# Changes to an antibody Fv against a bacterial DUF4435 domain-containing protein

Target, a bacterial DUF4435 domain-containing protein: MKYHIEDLRDQLHNHNWIVLKESEGNDLDISEYWTIRHRYQPNKTCTLVFEGMDDLEVLPIEKSYACFLSEEPTISLYFSKSIKLWKRDLNTFILNLNSFIIY

Starting Fv, numbered sequentially along each chain: VH: QVELVQSGAEVKKPGESLKISCKGSGYTFTKSPIGWVRQAPGKGLEWMGIISPGKSKTRYSPSFQGQVTISADKSISTAYLQWSSLKASDTAMYYCARISDEVSPGVLGYWGQGTLVTVSS VL: DIALTQPASVSGSPGQSITISCTGTSSDVRRMNYVSWYQQHPGKAPKLMIYEEEERPSGVSNRFSGSKSGNTASLTISGLQAEDEADYYCSSPGLFFSSLVFGGGTKLTVL

Modelled complex:
């Protein structure tokens, strides 16, 4: 959904994450890759993988089902249409990202 | 209204091939993945795999990888489950089910009526 | 590797409330937010009763409710009726969100 991606960008920004690059996925099951970096960890980058299963030529990122951290896939975010679940799960995802990068 | 209509019951012998079908209607077939679920007699539900029909992208449960073929013909809004050589242990009810695009992925909101496959000597 | 554990059977009397549990491994805690519940009467296809932990599809009685605590999802049926006698399955997304895992099923008997 469009608001999922906008909210994710806002929360990343508010927690000092920078999206360095948005790379095209494939036409099968990956919408995009985001290369991200924490502002105060300049020597570490991470990759968010946006997962979808849509039969379009290029899957728009707004149609993604979920994203996960390539380096630790259990750090993942499901794009629930329930506002309650979305807000809770987005907050948890950002906390887990921050804990992952600490060092 | 969304409907999934499956092909009729099959009685087969071990070693025979089989292809069963699931025809979708009442929605855009290429926009909603179709999953297959097995239920052996007296047993629980088992996820077999999924197809996204437009690109024929499939993903199998590890237990079924290499055991069956999932395919689709988008021109007739039909998904298929196929065996090249049936075994007695393939005796089961097989359901197709539609993954809903109105809720989270992995929610099976619409189910076919099932196809009973019996494999015996 | 994700597994969902359900009791084999539960029973209750008409009018009673009963609860069916579905427990994942500790590594699955967040996926338990996305558990769905299916009801299956003998000889019939499963029917979706609950999705995304607590959401009810249109046409499902409000006697059916879902909840979660930690890595355990629960289906609660209040005002138990004879027609609730069926098998109940939980499911959650697998390692990939396009994959599913089912619990082993719970037979509900109404006494």

All structures and binding effects described here were predicted by a model, and none is an experimental finding.

1. The first variant made VH K55Y+K57Y in CDR-H2, where K55 had rested against target D55 and K57 against target L28. It scored below the starting design, which remained the template, the best design so far and the base for further changes. The model could not place the variant reliably. Removing two positive charges beside acidic target loops may have hurt, as may the added bulk.

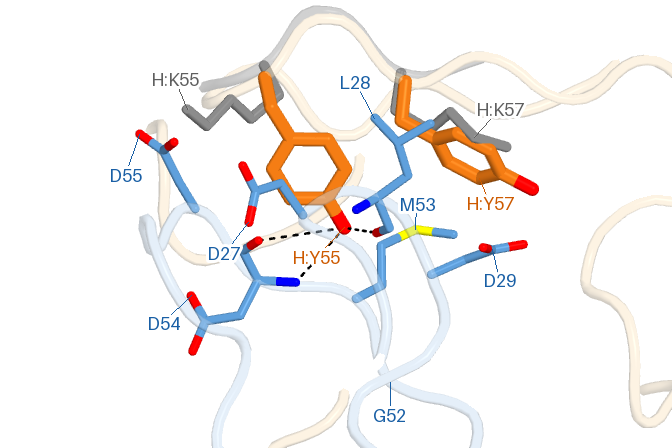
VH K55Y+K57Y near target L28, D29 and D55, with old side chains in gray, new ones in orange and target residues in blue. Dashes in these pictures mark polar contacts in a single prediction; the discussion ignores those that don't recur across predictions.

2. VH G106L was paired with VL R31A. The glycine had made no steady contact, and the arginine had only grazed target S76. This variant scored about level with the template and was not kept. Neither new residue engaged the target, suggesting that these positions contributed little.

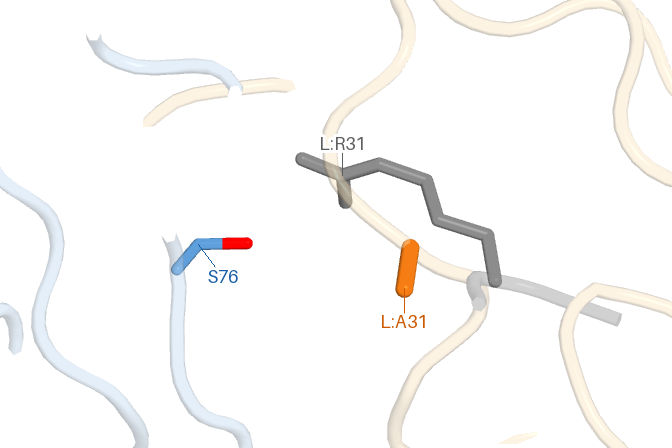
VL R31A beside target S76.

3. Next came VH K57F with VL F96R. The lysine had lain against target L28, while the CDR-L3 phenylalanine had just reached target E51. The pair scored above the template and was carried forward. VH F57 covered target L28, D29 and M53, and VL R96 formed salt bridges with target D29 and E51 while leaning on F68. VH K55 also gained a hydrogen bond to the backbone of target D27. A ring beside hydrophobic side chains and a cation beside carboxylates both made chemical sense, but their contributions could not be separated here.

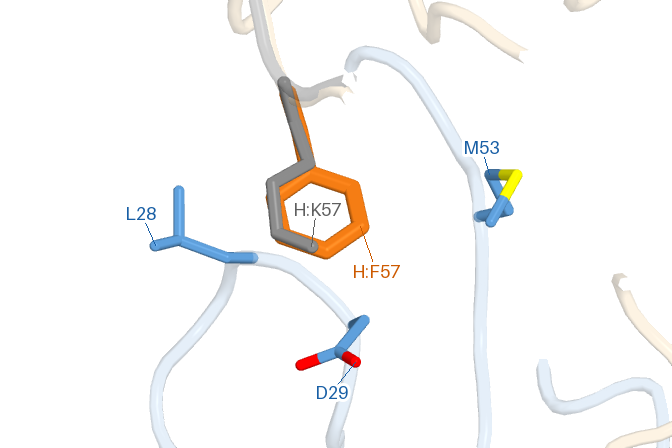
VH K57F with target L28, D29 and M53.

4. VH F57K and VL R96D replaced the ring on target L28, D29 and M53 and the arginine that bridged target D29 and E51. The result scored far below the template, and no dependable binding geometry emerged. Aspartate at VL 96 would have faced two carboxylates, so repulsion probably compounded the loss of the salt bridges and the ring.

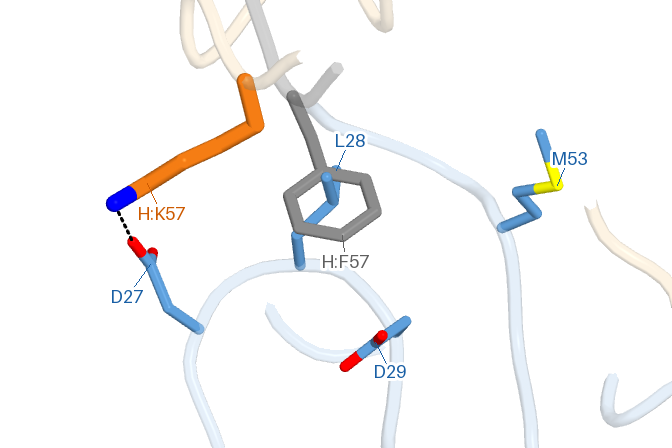
VH F57K near target D27, L28, D29 and M53.

5. In VH K31S+F57K, the same ring was exchanged along with a CDR-H1 lysine that had formed a salt bridge with target D55. The variant scored below the template. VH S31 scarcely reached D55, and VH K57 traded the ring's packing for a hydrogen bond to the backbone of target D27, a bond that VH K55 lost. Either the missing charge pair or the reduced hydrophobic cover could have been responsible.

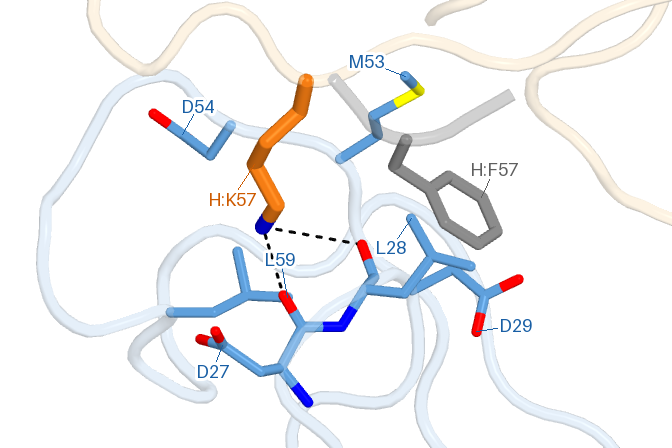
VH F57K among target D27, L28, D29, M53 and D54.

6. VH S104G was combined with VL Y34L+E54R. The serine had hydrogen-bonded to target Y78, the tyrosine had lain against Y78 and hydrogen-bonded to target D89, and the glutamate had paired with target K84. Together the changes scored far below the template. The modelled complex was too uncertain to read, but glycine and leucine lacked the old hydroxyl groups, and arginine would have put a positive charge near K84. Any of these could have mattered.

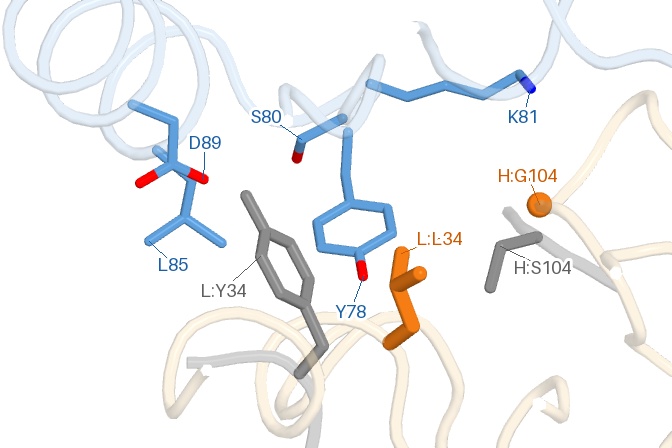
VL Y34L and VH S104G around target Y78, S80, L85 and D89.

7. This variant joined VH E102L to VL R96K. The glutamate had made a backbone hydrogen bond with target K81, and the arginine had engaged target D29, E51 and F68. It scored below the template. VH L102 only brushed K81, and VL K96 made no salt bridge, retaining a faint contact with E51. Positive charge alone seemed insufficient at VL 96, perhaps because arginine's longer, forked side chain spanned the carboxylates better, though the VH change may have shared the blame.

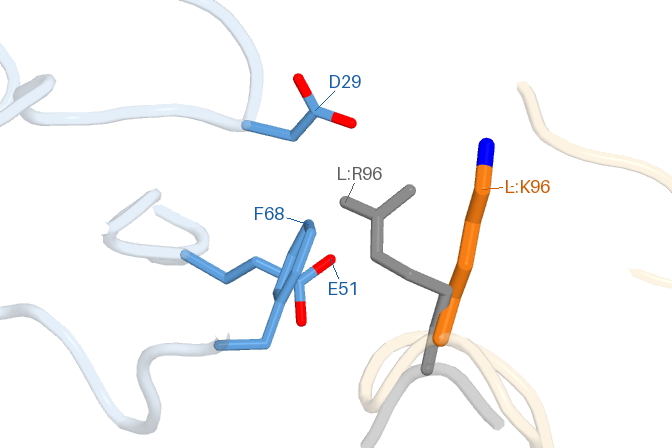
VL R96K with target D29, E51 and F68.

8. VH F57D, on its own, replaced the phenylalanine lying across target L28, D29 and M53. The aspartate version scored below the template. It retained contact only with L28, which neighbouring VH K55 no longer touched. This single change showed that VH 57 mattered in its own right, probably because a short, acidic side chain covered less surface and suited the surroundings of target D27 and D29 poorly.

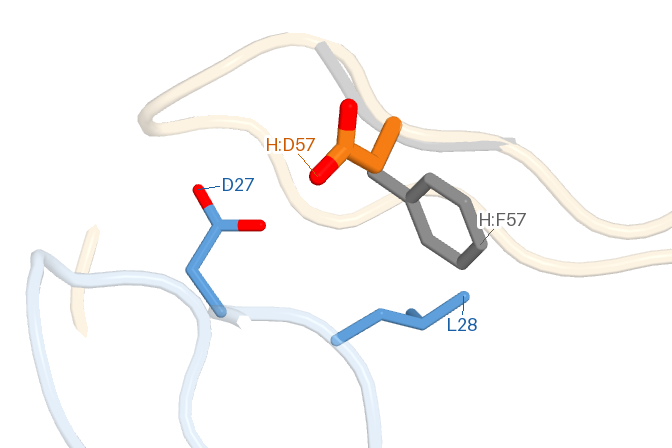
VH F57D near target D27 and L28, with the old binder laid onto the new pose.

9. VH F57R came with VL E52W, exchanging the ring over target L28, D29 and M53 and a CDR-L2 glutamate hydrogen-bonded to target S80. The template scored far above this variant, for which the model settled on no clear arrangement. Tryptophan may have been too large for the polar site beside S80, adding to the likely cost of losing the phenylalanine.

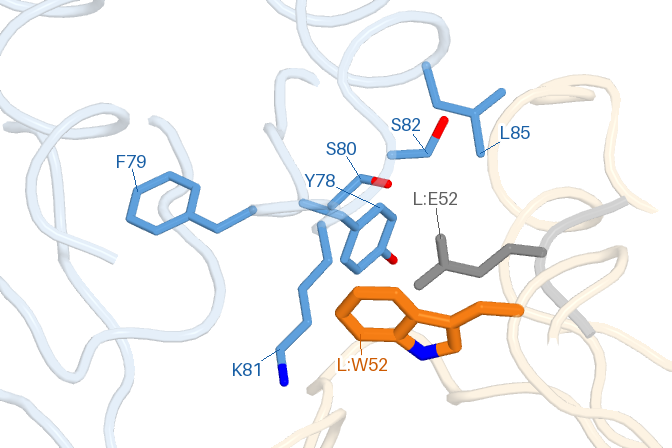
VL E52W near target Y78, S80, K81 and L85.

10. Three aromatic residues changed in VH F57V with VL Y34R+F97W. VH F57 had covered target L28, D29 and M53, VL Y34 had contacted target Y78 and D89, and VL F97 had sat against target Y65, A66 and Y78. The combination scored far below the template. Without a trustworthy structure the cause stayed open, though altering two neighbours of Y78 while shrinking VH 57 plausibly spoiled the fit.

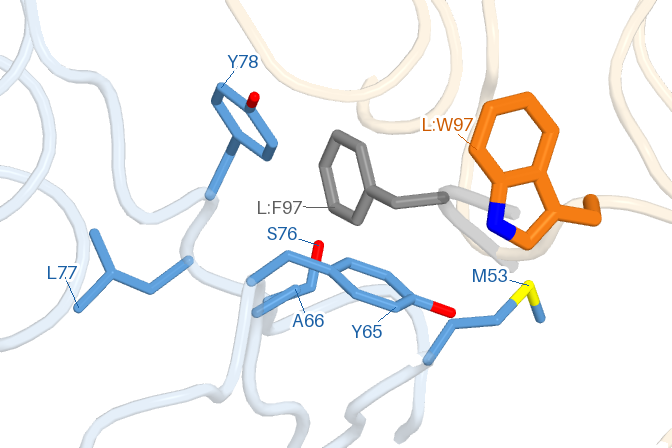
VL F97W near target Y65, A66 and Y78, with the variant laid onto the earlier design's pose.

11. VL N33D+E54D altered an asparagine hydrogen-bonded to target D89 and the glutamate paired with target K84. These changes scored below the template. VL D54 kept the salt bridge to K84. VL D33 touched target L85 and gained a salt bridge with R88, but also sat close to the negative D89, and VL E52 lost its hydrogen bond to target S80. The repulsion and the lost bonds may have outweighed the new charge pair.

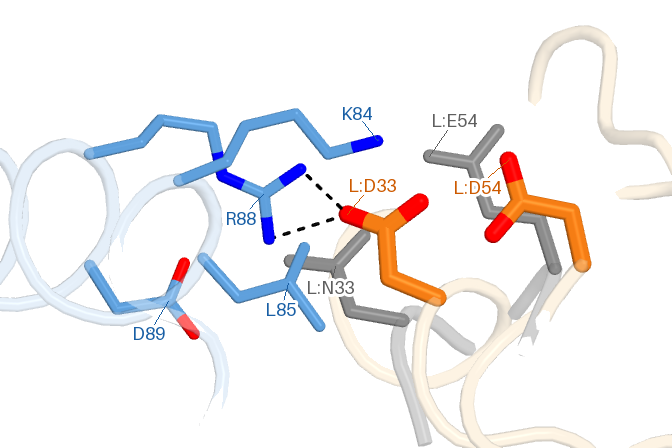
VL N33D+E54D with target K84, L85, R88 and D89.

12. VH P33W and VL E53D changed a proline resting on target M53 and a glutamate salt-bridged to target R88. Scoring above the template, this variant took its place. VH W33 spread across target D29, M53 and Y65, and M53 gained contact with VH I99 while losing it with VH F57. VL D53 hardly reached R88. The broad indole ring was the likelier source of the gain, although neither change was tested alone.

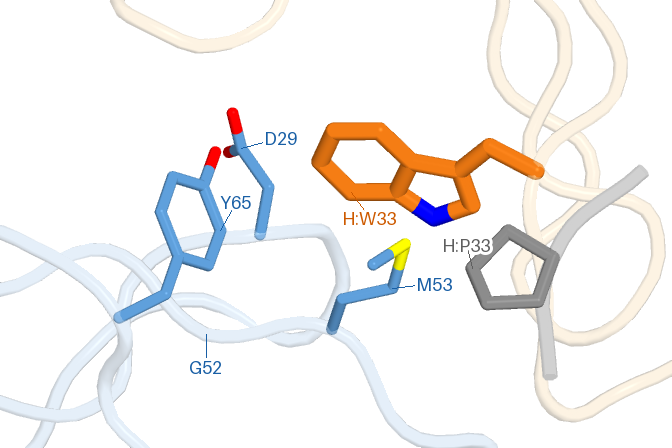
VH P33W with target D29, G52, M53 and Y65.

13. The single change VH P105M replaced a CDR-H3 proline that had touched target M53, Y65 and Y78. It scored above the template and was kept. Methionine stayed against Y65 and Y78 and added a backbone hydrogen bond to Y78, while VH I99 lost contact with M53. A more flexible residue may have let the loop settle better against the tyrosines. Proline had made such a bond in the starting design, so the bond itself did not require methionine.

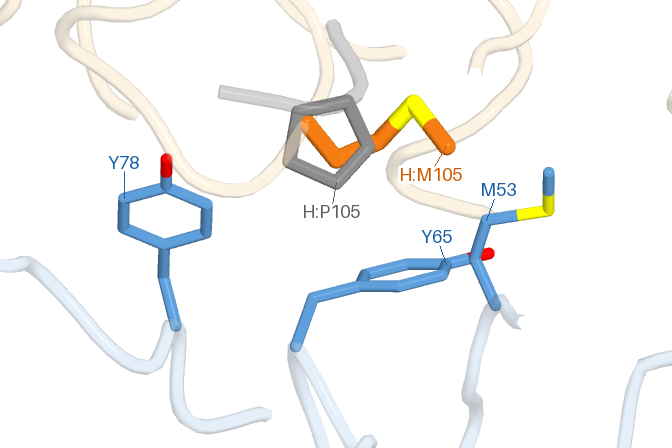
VH P105M with target M53, Y65 and Y78.

14. VH F57K+M105P with VL R96F returned three positions to their starting residues. The phenylalanine had contacted target L28 and D29, the methionine Y65 and Y78, and the arginine D29, E51 and F68. This variant scored far below the template, and the Fv shifted on the target. VH K57 touched only L28, VH P105 only Y65, and VL F96 only D29. VH T30 and K31 also lost bonds to target D55 and D54, respectively, suggesting that the replaced residues had together helped position the wider interface.

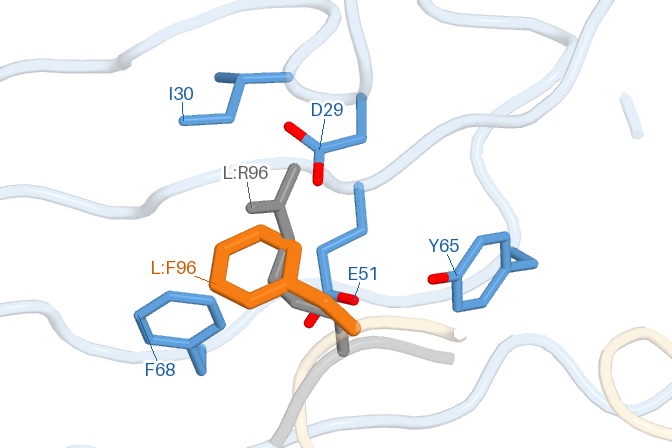
VL R96F near target D29, E51, Y65 and F68, with the old binder laid onto the new pose.

15. VH K31D reversed the charge of a lysine that had formed salt bridges with target D54 and D55. That one change scored far below the template. VH D31 made no lasting contact, VH T30 lost its hydrogen bond to D55, and VH K55 switched a backbone hydrogen bond from target L56 to D54. The acidic loop most likely repelled the aspartate, consistent with a preference for positive charge here.

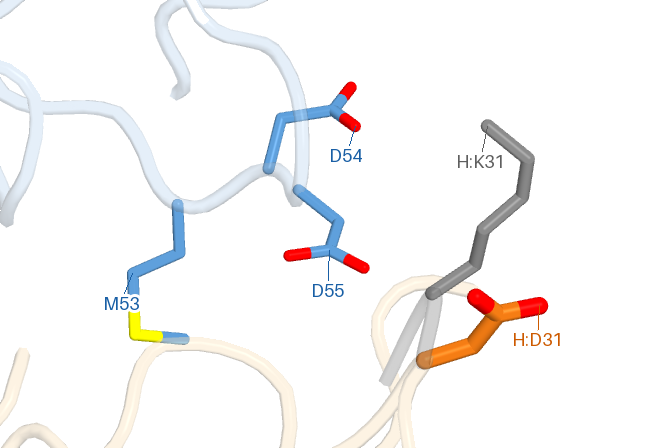
VH K31D beside target M53, D54 and D55.

16. VH S56G+G109A was combined with VL E55T, all at positions without steady target contact. The variant scored above the template, and all three changes were carried forward. None of the new residues engaged the target either, so the contacts did not explain the gain. An effect on loop shape was possible.

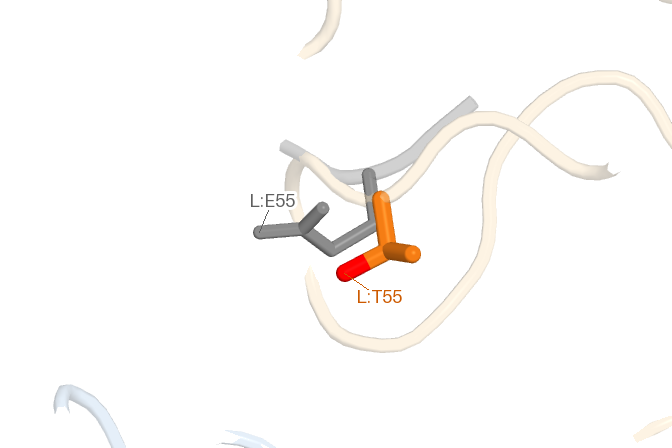
VL E55T, with no target residue close enough to be drawn.

17. VL R31K+E54R changed an arginine with no stable target partner and the glutamate salt-bridged to target K84. The pair scored below the template. Neither new side chain held a contact. Since VL 31 had appeared tolerant in variant 2, the probable cause was VL R54, which removed the salt bridge and offered K84 a like charge.

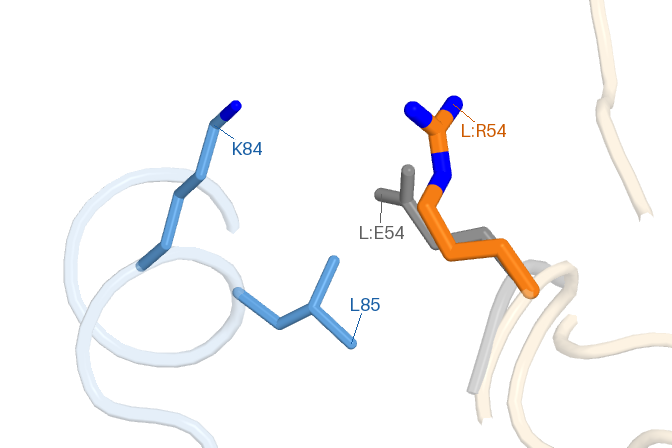
VL E54R near target K84 and L85.

18. VH K55T+S104K was made with VL R96N. VH K55 had hydrogen-bonded to the backbone of target D27, L56 and E57, VH S104 had bonded to target Y78, and VL R96 had bridged target D29 and E51. The result scored far below the template and could not be positioned with confidence. Threonine and asparagine were probably too short, as well as uncharged, to preserve the old interactions, and lysine may have crowded Y78.

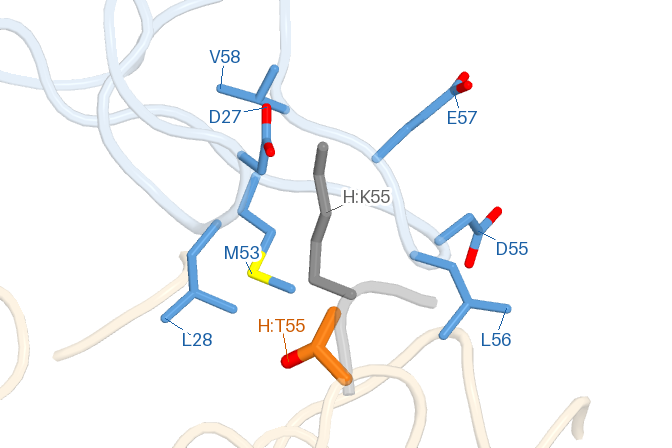
VH K55T among target D27, L28, D55, L56 and E57.

The best design overall was variant 16, which scored far above the start and had a confidently predicted interface. It carried VH P33W+S56G+K57F+P105M+G109A and VL E53D+E55T+F96R.

Its sequence: VH: QVELVQSGAEVKKPGESLKISCKGSGYTFTKSWIGWVRQAPGKGLEWMGIISPGKGFTRYSPSFQGQVTISADKSISTAYLQWSSLKASDTAMYYCARISDEVSMGVLAYWGQGTLVTVSS VL: DIALTQPASVSGSPGQSITISCTGTSSDVRRMNYVSWYQQHPGKAPKLMIYEDETRPSGVSNRFSGSKSGNTASLTISGLQAEDEADYYCSSPGLRFSSLVFGGGTKLTVL

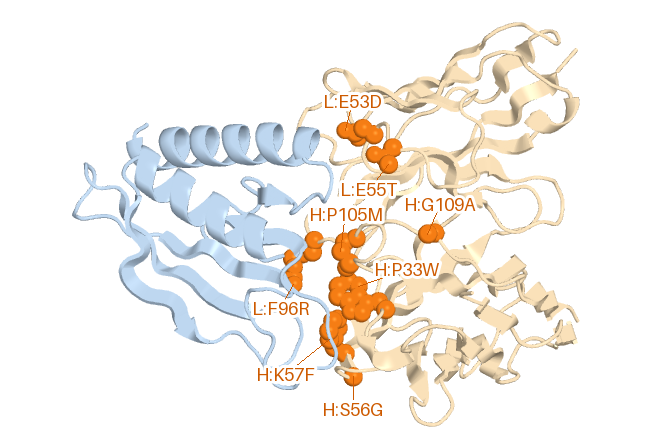
The whole final complex, with the target in pale blue, the binder in pale orange and side chains that differ from the start as orange spheres.

The predictions favored a binder that met this target's acidic patches with positive side chains: lysine at VH 31 for target D54 and D55, and arginine at VL 96 for target D29 and E51. VH R59 also paired with D29, while VH K55 reached nearby backbone groups. Toward the basic residues the pattern reversed, with VL E54 facing target K84 and VH D101 facing K81.

Between these charges, the predictions favored large aromatic or hydrophobic residues: phenylalanine at VH 57 on target L28, tryptophan at VH 33 on M53 and Y65, and methionine at VH 105 and phenylalanine at VL 97 against Y65 and Y78. Hydrogen-bonding side chains completed the modelled interface, with VH S104 at target Y78, VL Y34 at D89 and VL E52 at S80.

The clearest things to avoid, each tested alone, were aspartate at VH 31 and at VH 57. Combined changes also argued, less directly, against replacing arginine at VL 96 even with lysine, placing a positive charge at VL 54 or a negative one at VL 33, and disturbing the hydrogen-bonding side chains around target Y78 and S80.